# Designing a minibinder for a YopX family protein

Our target is a YopX family protein from Muribaculum intestinale.

Target sequence: MRTIKFKGKRVKDGQWIYGNLADYSFSVLQNTINKKVIFSNIVSFATDNFGFVVNDCEVDPATVGQFTGLLDKNGNEIYEGDILLLNTTGLREHCIVEWNSEKAGWCISLKVAGKWTLGVRTLGAWMNEADFRIQGNRFDNPELLNEK

Starting binder sequence: SEIERYIRILERILARMQDPENRELIQEVIDMLREALEYYADDDPFARSARRNARILIFYFRNQ

Backbone model:
Amino acid sequence: MRTIKFKGKRVKDGQWIYGNLADYSFSVLQNTINKKVIFSNIVSFATDNFGFVVNDCEVDPATVGQFTGLLDKNGNEIYEGDILLLNTTGLREHCIVEWNSEKAGWCISLKVAGKWTLGVRTLGAWMNEADFRIQGNRFDNPELLNEK
Amino acid sequence: SEIERYIRILERILARMQDPENRELIQEVIDMLREALEYYADDDPFARSARRNARILIFYFRNQ
């Protein structure tokens, strides 16, 4: 069975948290509030968990990334938006893990002649021909993408 | 030379490439390689950049 999980930056403290992604909605003074939340294993959804969910599970929606199902060379889990170091004969470049809708798969983007270009072969296929190591992600490490 | 080899490989890729944006990008890199071949030393930053861009496109498209 394919593992489905996400990461996101917790609003409260900026830490990365991992698990199940959900929309959480509640009303305050007749206004509906909607939040993205990530939680690990929960054995109960009792109504007295409100404080935990809104304070400890809320993530910034812009930072949410899905697990690709793939591990890097060091055995670390690769997520959407991660920056990988691609290493093969004659090529050592930072790339970004992105979804390619035409391939229905996780691919990589590299900068070519000043333009970010999304590749057409899946990351899993390229891992048979090149080494990839996680170096960061585009939210924490934008400086890795400022190459010549 | 390495640049001449990259030009030949990219021209073969271009001949079978149908996506307009990819065709334009491949042609741009071919043009950079030709400029590097004619006007720049192998260790010049422009020539290094042209070869780097070529390697990325070859990596992307070599079995397409």

Every structure and outcome here is a computed prediction, and none has been tested by experiment.

## Helix 2 and the far end of helix 3

We begin with the swap L25M. In the starting design, our baseline, Leu25 sits on the binder's second helix and rests against the target's Val112 and Thr117. With methionine there, computed binding goes down. The new side chain reaches the same residues, and binder Phe59 even picks up target Leu110, so the contacts alone don't explain the loss. Perhaps a flexible chain fits this spot less snugly than branched leucine.

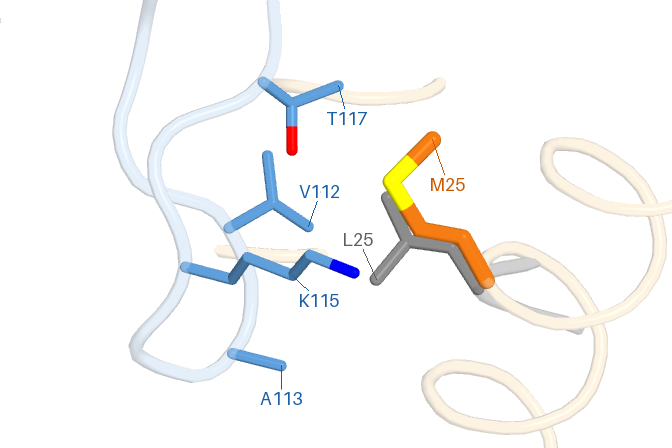
The L25M swap beside target Val112, Ala113, Lys115 and Thr117, with the old side chain in gray, the new one in orange and the target's residues in blue. Dashes in these pictures mark polar contacts in a single prediction; the description keeps to bonds found in a majority of the models.

Now take F61E, on the third helix, where the binder's Phe61 leans on target Val120. Computed binding holds about level, and we keep the baseline. The glutamate finds no lasting partner, and binder Arg62 loses its salt bridge to target Glu129. Meanwhile, binder Phe59 gains target Leu110, and binder Asn63 meets target Arg121 and Trp126. These changes may offset each other, or the ring may simply contribute little.

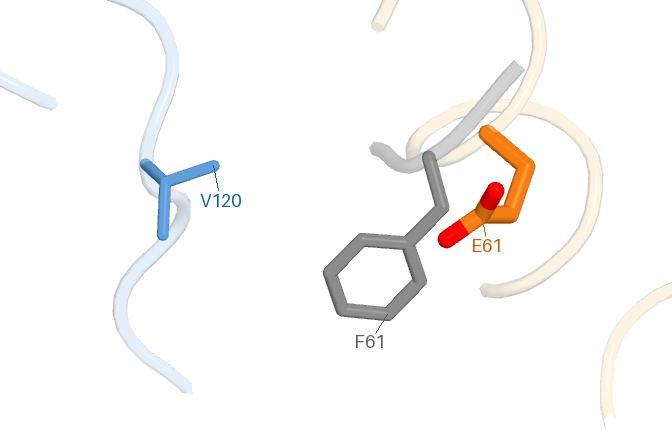
The F61E swap beside target Val120.

Next door, we try Y60K. The binder's Tyr60 hydrogen-bonds to the target backbone at Ile108, Leu110 and Thr117, and lies against Leu110, Thr117 and Gly119. This variant sends computed binding down. Lysine keeps only a hydrogen bond to Thr117, and binder Phe59 slips away from target Leu86. The likely trouble is that we have put a charge beside Leu110 and given up the nonpolar contact there.

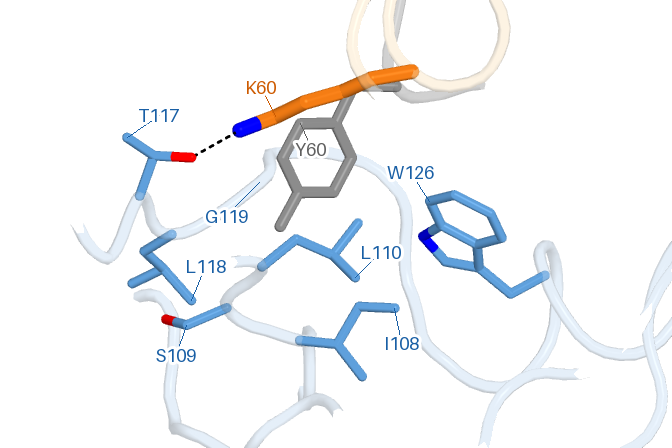
The Y60K swap among target Ile108, Leu110, Thr117, Gly119 and their neighbors.

## The middle of helix 3

Moving back along the helix, we come to N53H. Binder Asn53 touches target Val112 and makes a hydrogen bond to the backbone of Ala113. Here computed binding goes down sharply. The binder can no longer be placed reliably, so we have no new contacts to read. My guess is that the larger, stiffer ring cannot fit where the small amide meets that backbone.

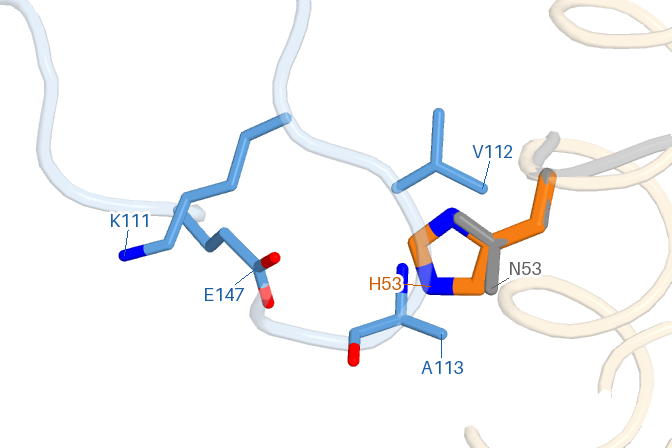
The N53H swap near target Lys111, Val112 and Ala113.

What about I56Q? One turn along, the binder's Ile56 nestles among target Glu93, Leu110 and Val112. Computed binding goes down a long way, and again the position of the binder is uncertain. Leu110 and Val112 offer a greasy surface, and an amide pressed against it would probably give up water without finding hydrogen bonds in return.

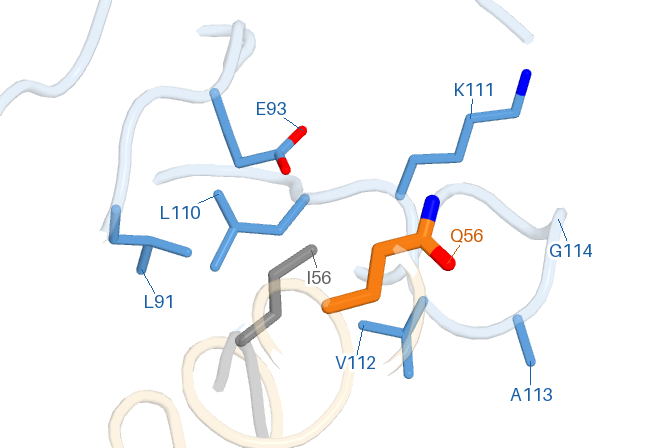
The I56Q swap with target Glu93, Leu110, Val112 and the surrounding residues.

Its neighbor is the site of L57Y. Binder Leu57 also sits against target Val112. The result is a steep drop in computed binding, with no trustworthy arrangement of the complex. Tyrosine is longer and carries a hydroxyl, and there may be no room for it with so many binder side chains gathered around that valine.

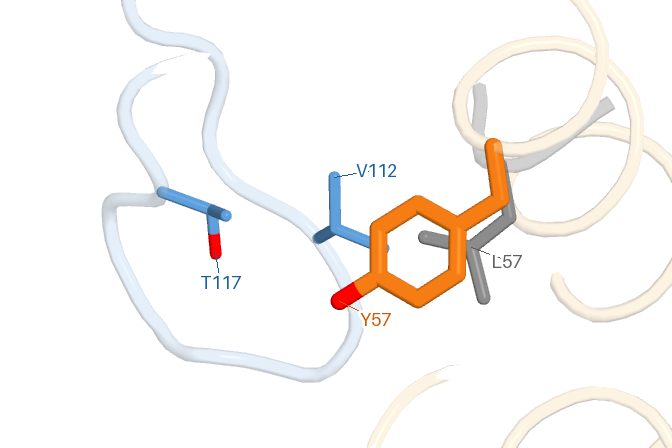
The L57Y swap near target Val112 and Thr117.

## Helix 2 and the tail

We return to the second helix for L25V, replacing the leucine that spans target Val112 and Thr117. Down goes computed binding. Valine still touches Val112 but loses Thr117, and although binder Tyr60 gains contact with target Ile108, that does not make up the difference. Valine is probably too short, and it is also less comfortable in a helix.

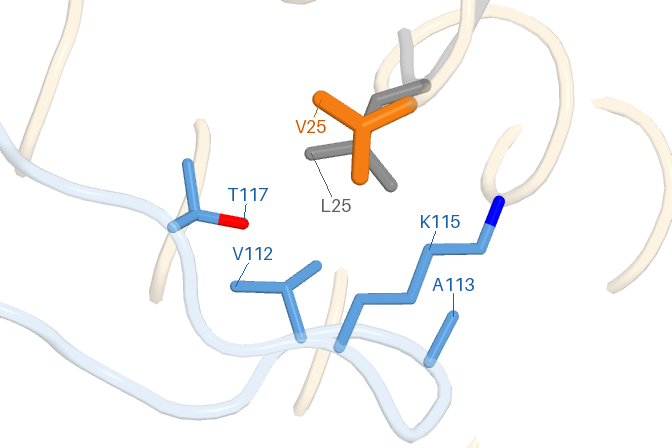
The L25V swap beside target Val112, Ala113, Lys115 and Thr117.

At the binder's C-terminus we have Q64P. Gln64 only grazes target Val120 and Arg121. Computed binding scarcely moves, so the baseline stands. Proline makes no consistent contact, but there was little to lose, and at the end of the chain it has little helix to disrupt.

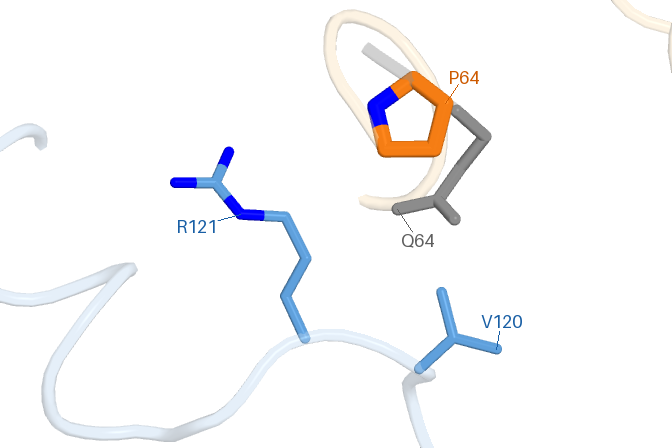
The Q64P swap near target Val120 and Arg121.

Then comes M32L, on helix 2, where the binder's Met32 just brushes target Ala113. This swap takes computed binding down. Leucine brushes Ala113 just as lightly, so the contacts offer no explanation. The branched side chain might sit differently between the binder's own helices.

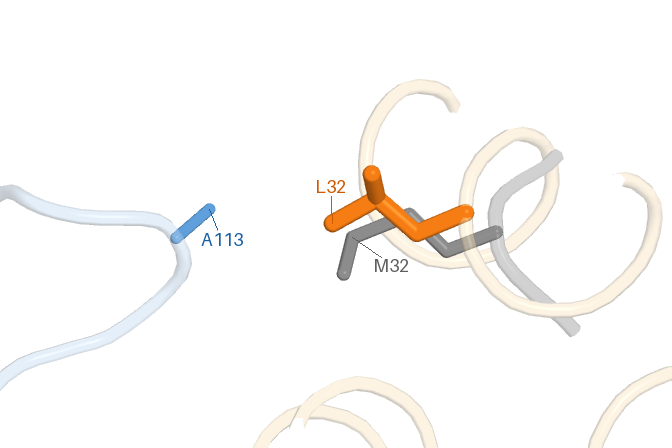
The M32L swap near target Ala113.

## Position 60 and the C-terminus

Consider Y60M. Remember that binder Tyr60 lies against target Leu110, Thr117 and Gly119 and makes hydrogen bonds to the target's backbone. Computed binding goes up, and this variant becomes our baseline. Methionine keeps the contact with Leu110 and Thr117 while giving up Gly119 and the hydrogen bonds. Binder Arg52 also draws back from target Glu93, though their salt bridge survives.

So those hydrogen bonds are evidently dispensable. Lysine and methionine are both long and flexible, yet they move the prediction in opposite directions. That suggests the site prefers an uncharged, nonpolar side chain, and that methionine settles in more easily than a rigid ring.

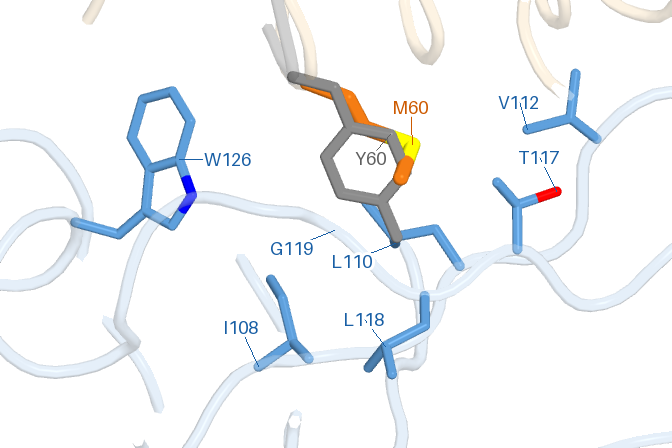
The Y60M swap among target Ile108, Leu110, Thr117, Gly119 and nearby residues.

With Met60 in place, we try Q64R. In this baseline the binder's Gln64 touches target Arg121 and Glu129, with a hydrogen bond to Arg121 that involves the backbone. We see essentially no change in computed binding, and glutamine stays. The arginine lies against target Val120 but brings its positive charge close to target Lys103, while binder Arg52 gains target Lys148. The tail seems able to trade one set of contacts for another at little cost.

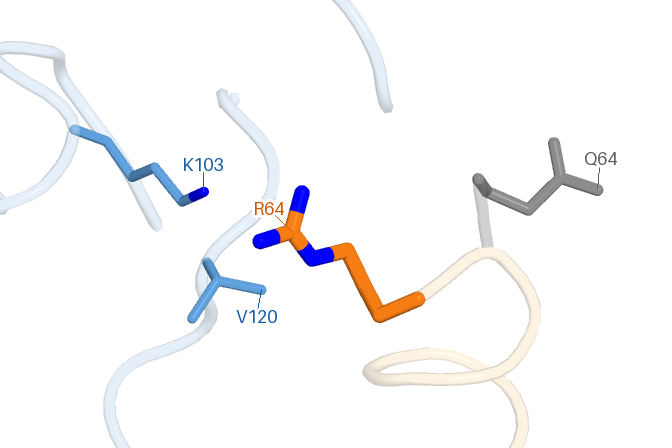
The Q64R swap near target Lys103 and Val120, with the old binder laid onto the new pose.

## Around the target's Val112 and Glu93

Our next swap is L25Q, which puts an amide where binder leucine covers target Val112 and Thr117. Computed binding goes down. Glutamine touches both residues and adds hydrogen bonds to Thr117 and the Val112 backbone, and binder Asn53 gains contact with target Ala113. But the salt bridge from binder Glu28 to target Lys115 disappears, as does the close contact between binder Gln64 and target Arg121. The new hydrogen bonds probably don't repay the cost of taking an amide out of water.

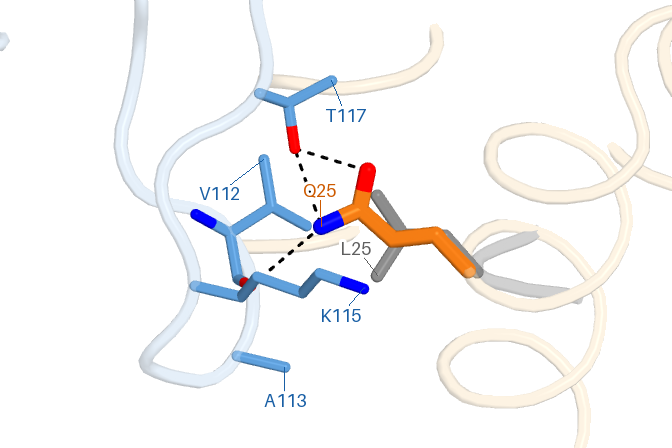
The L25Q swap beside target Val112, Ala113, Lys115 and Thr117.

With L25N, a shorter amide replaces that same leucine over Val112 and Thr117. Relative to the baseline, computed binding falls. Asparagine leaves both residues and hydrogen-bonds to target Lys115 instead, while binder Gln64 picks up target Val120. Taken with methionine, valine and glutamine, this suggests that both the shape and the nonpolar character of leucine matter here.

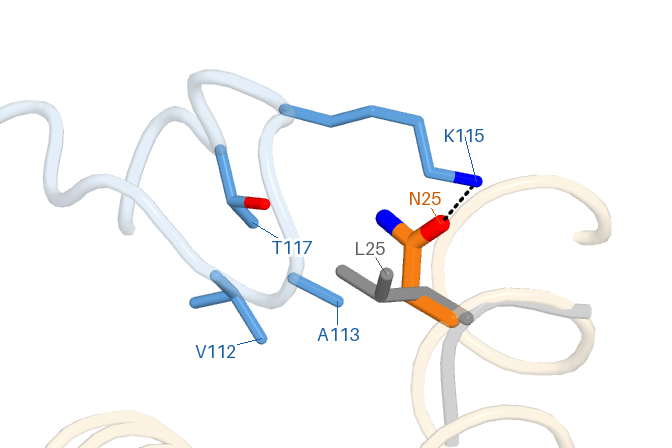
The L25N swap with target Val112, Ala113, Lys115 and Thr117.

Over on helix 3, we look at R52K. The binder's Arg52 forms a salt bridge with target Glu93. Computed binding stays about where it was, and arginine remains in the baseline. Lysine preserves the bridge and lies against Glu93, while binder Gln64 shifts from target Arg121 to Val120. Either positive side chain appears to serve.

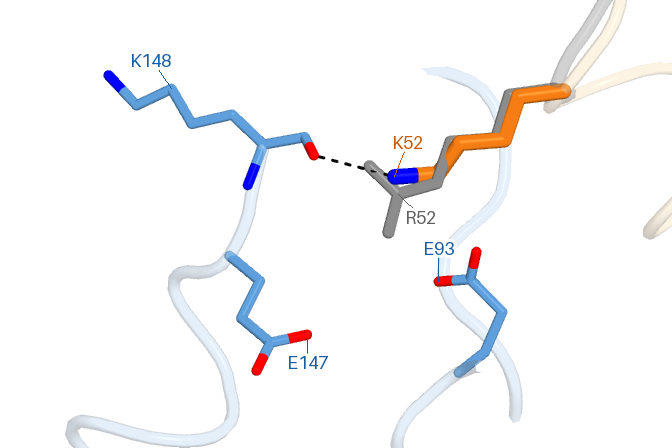
The R52K swap near target Glu93, Glu147 and Lys148.

Back on helix 2 is V29F. Binder Val29 makes only glancing contact with target Val112 and Ala113. The swap drives computed binding down steeply. Phenylalanine does press against both residues, but binder Leu25 loses Val112 and Thr117, and binder Glu28 loses its salt bridge to Lys115. The ring likely acts as a wedge, lifting its neighbors off the target.

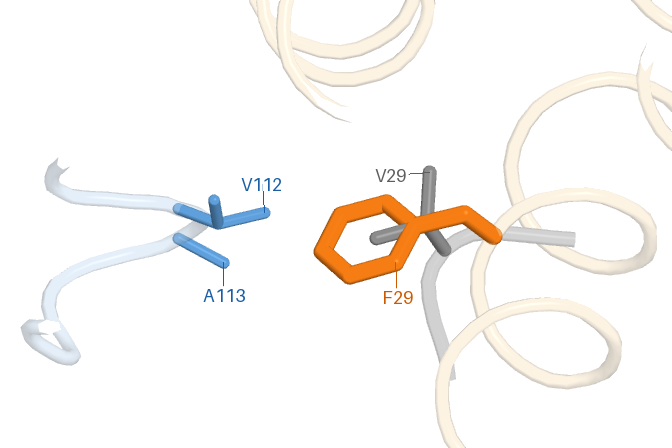
The V29F swap beside target Val112 and Ala113.

## The patch around the target's Trp126

Now we turn to F59W. In the baseline, the binder's Phe59 on helix 3 sits among target Leu86, Thr88, Leu91, Leu110 and Trp126. With tryptophan, computed binding goes up, and we carry the swap forward. The larger ring keeps Thr88, Leu91 and Trp126, lets go of Leu86 and Leu110, and reaches Glu129. The residue also makes a hydrogen bond with target Arg121 involving the backbone.

Nearby, binder Gln64 moves from Arg121 to Val120, and binder Arg62 comes close to Arg121, a like charge. The broader ring and the added hydrogen bond plausibly outweigh that repulsion.

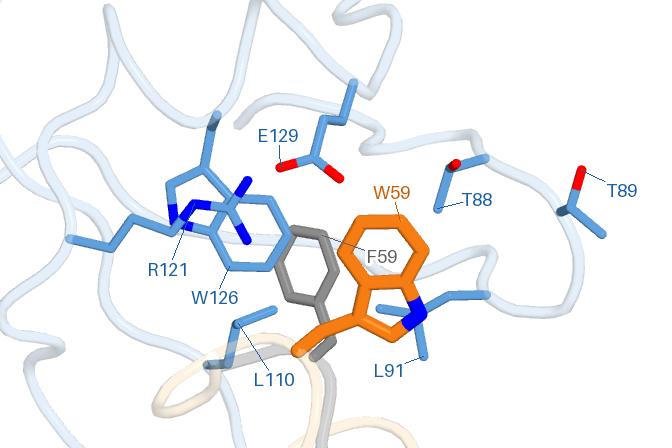
The F59W swap among target Thr88, Leu91, Leu110, Arg121, Trp126 and Glu129.

## The whole interface

The best design overall carries F59W/Y60M. Its computed binding is far above that of the starting design, and its interface is predicted with confidence.

Final binder sequence: SEIERYIRILERILARMQDPENRELIQEVIDMLREALEYYADDDPFARSARRNARILIWMFRNQ

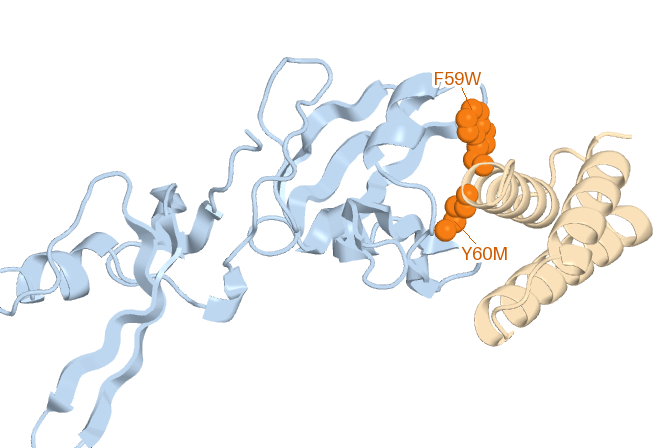
The final complex, with the target in pale blue, the binder in pale orange and the side chains changed by F59W/Y60M as orange spheres.

So what does this target want? The predictions favor a closely fitted, nonpolar surface over its Leu110, Val112 and Thr117, supplied by the binder's Leu25, Ile56, Leu57 and Met60. They favor a small amide at binder position 53, facing the backbone of target Ala113, and tryptophan at 59, against target Leu91 and Trp126. Binder Val29 and Met32 are best kept, light as their contacts are.

Around that core, the modelled complex pairs binder Glu28 with target Lys115 and binder Arg62 with target Glu129, though neither bridge is tested alone. Position 52 pairs with target Glu93 as either arginine or lysine, and positions 61 and 64 tolerate the swaps tried.

What the predictions disfavor is polar side chains at binder positions 25 and 56, lysine at 60, and bulky rings at 29, 53 and 57, around the target's Val112. In that region, they reward a snug nonpolar fit more than extra hydrogen bonds.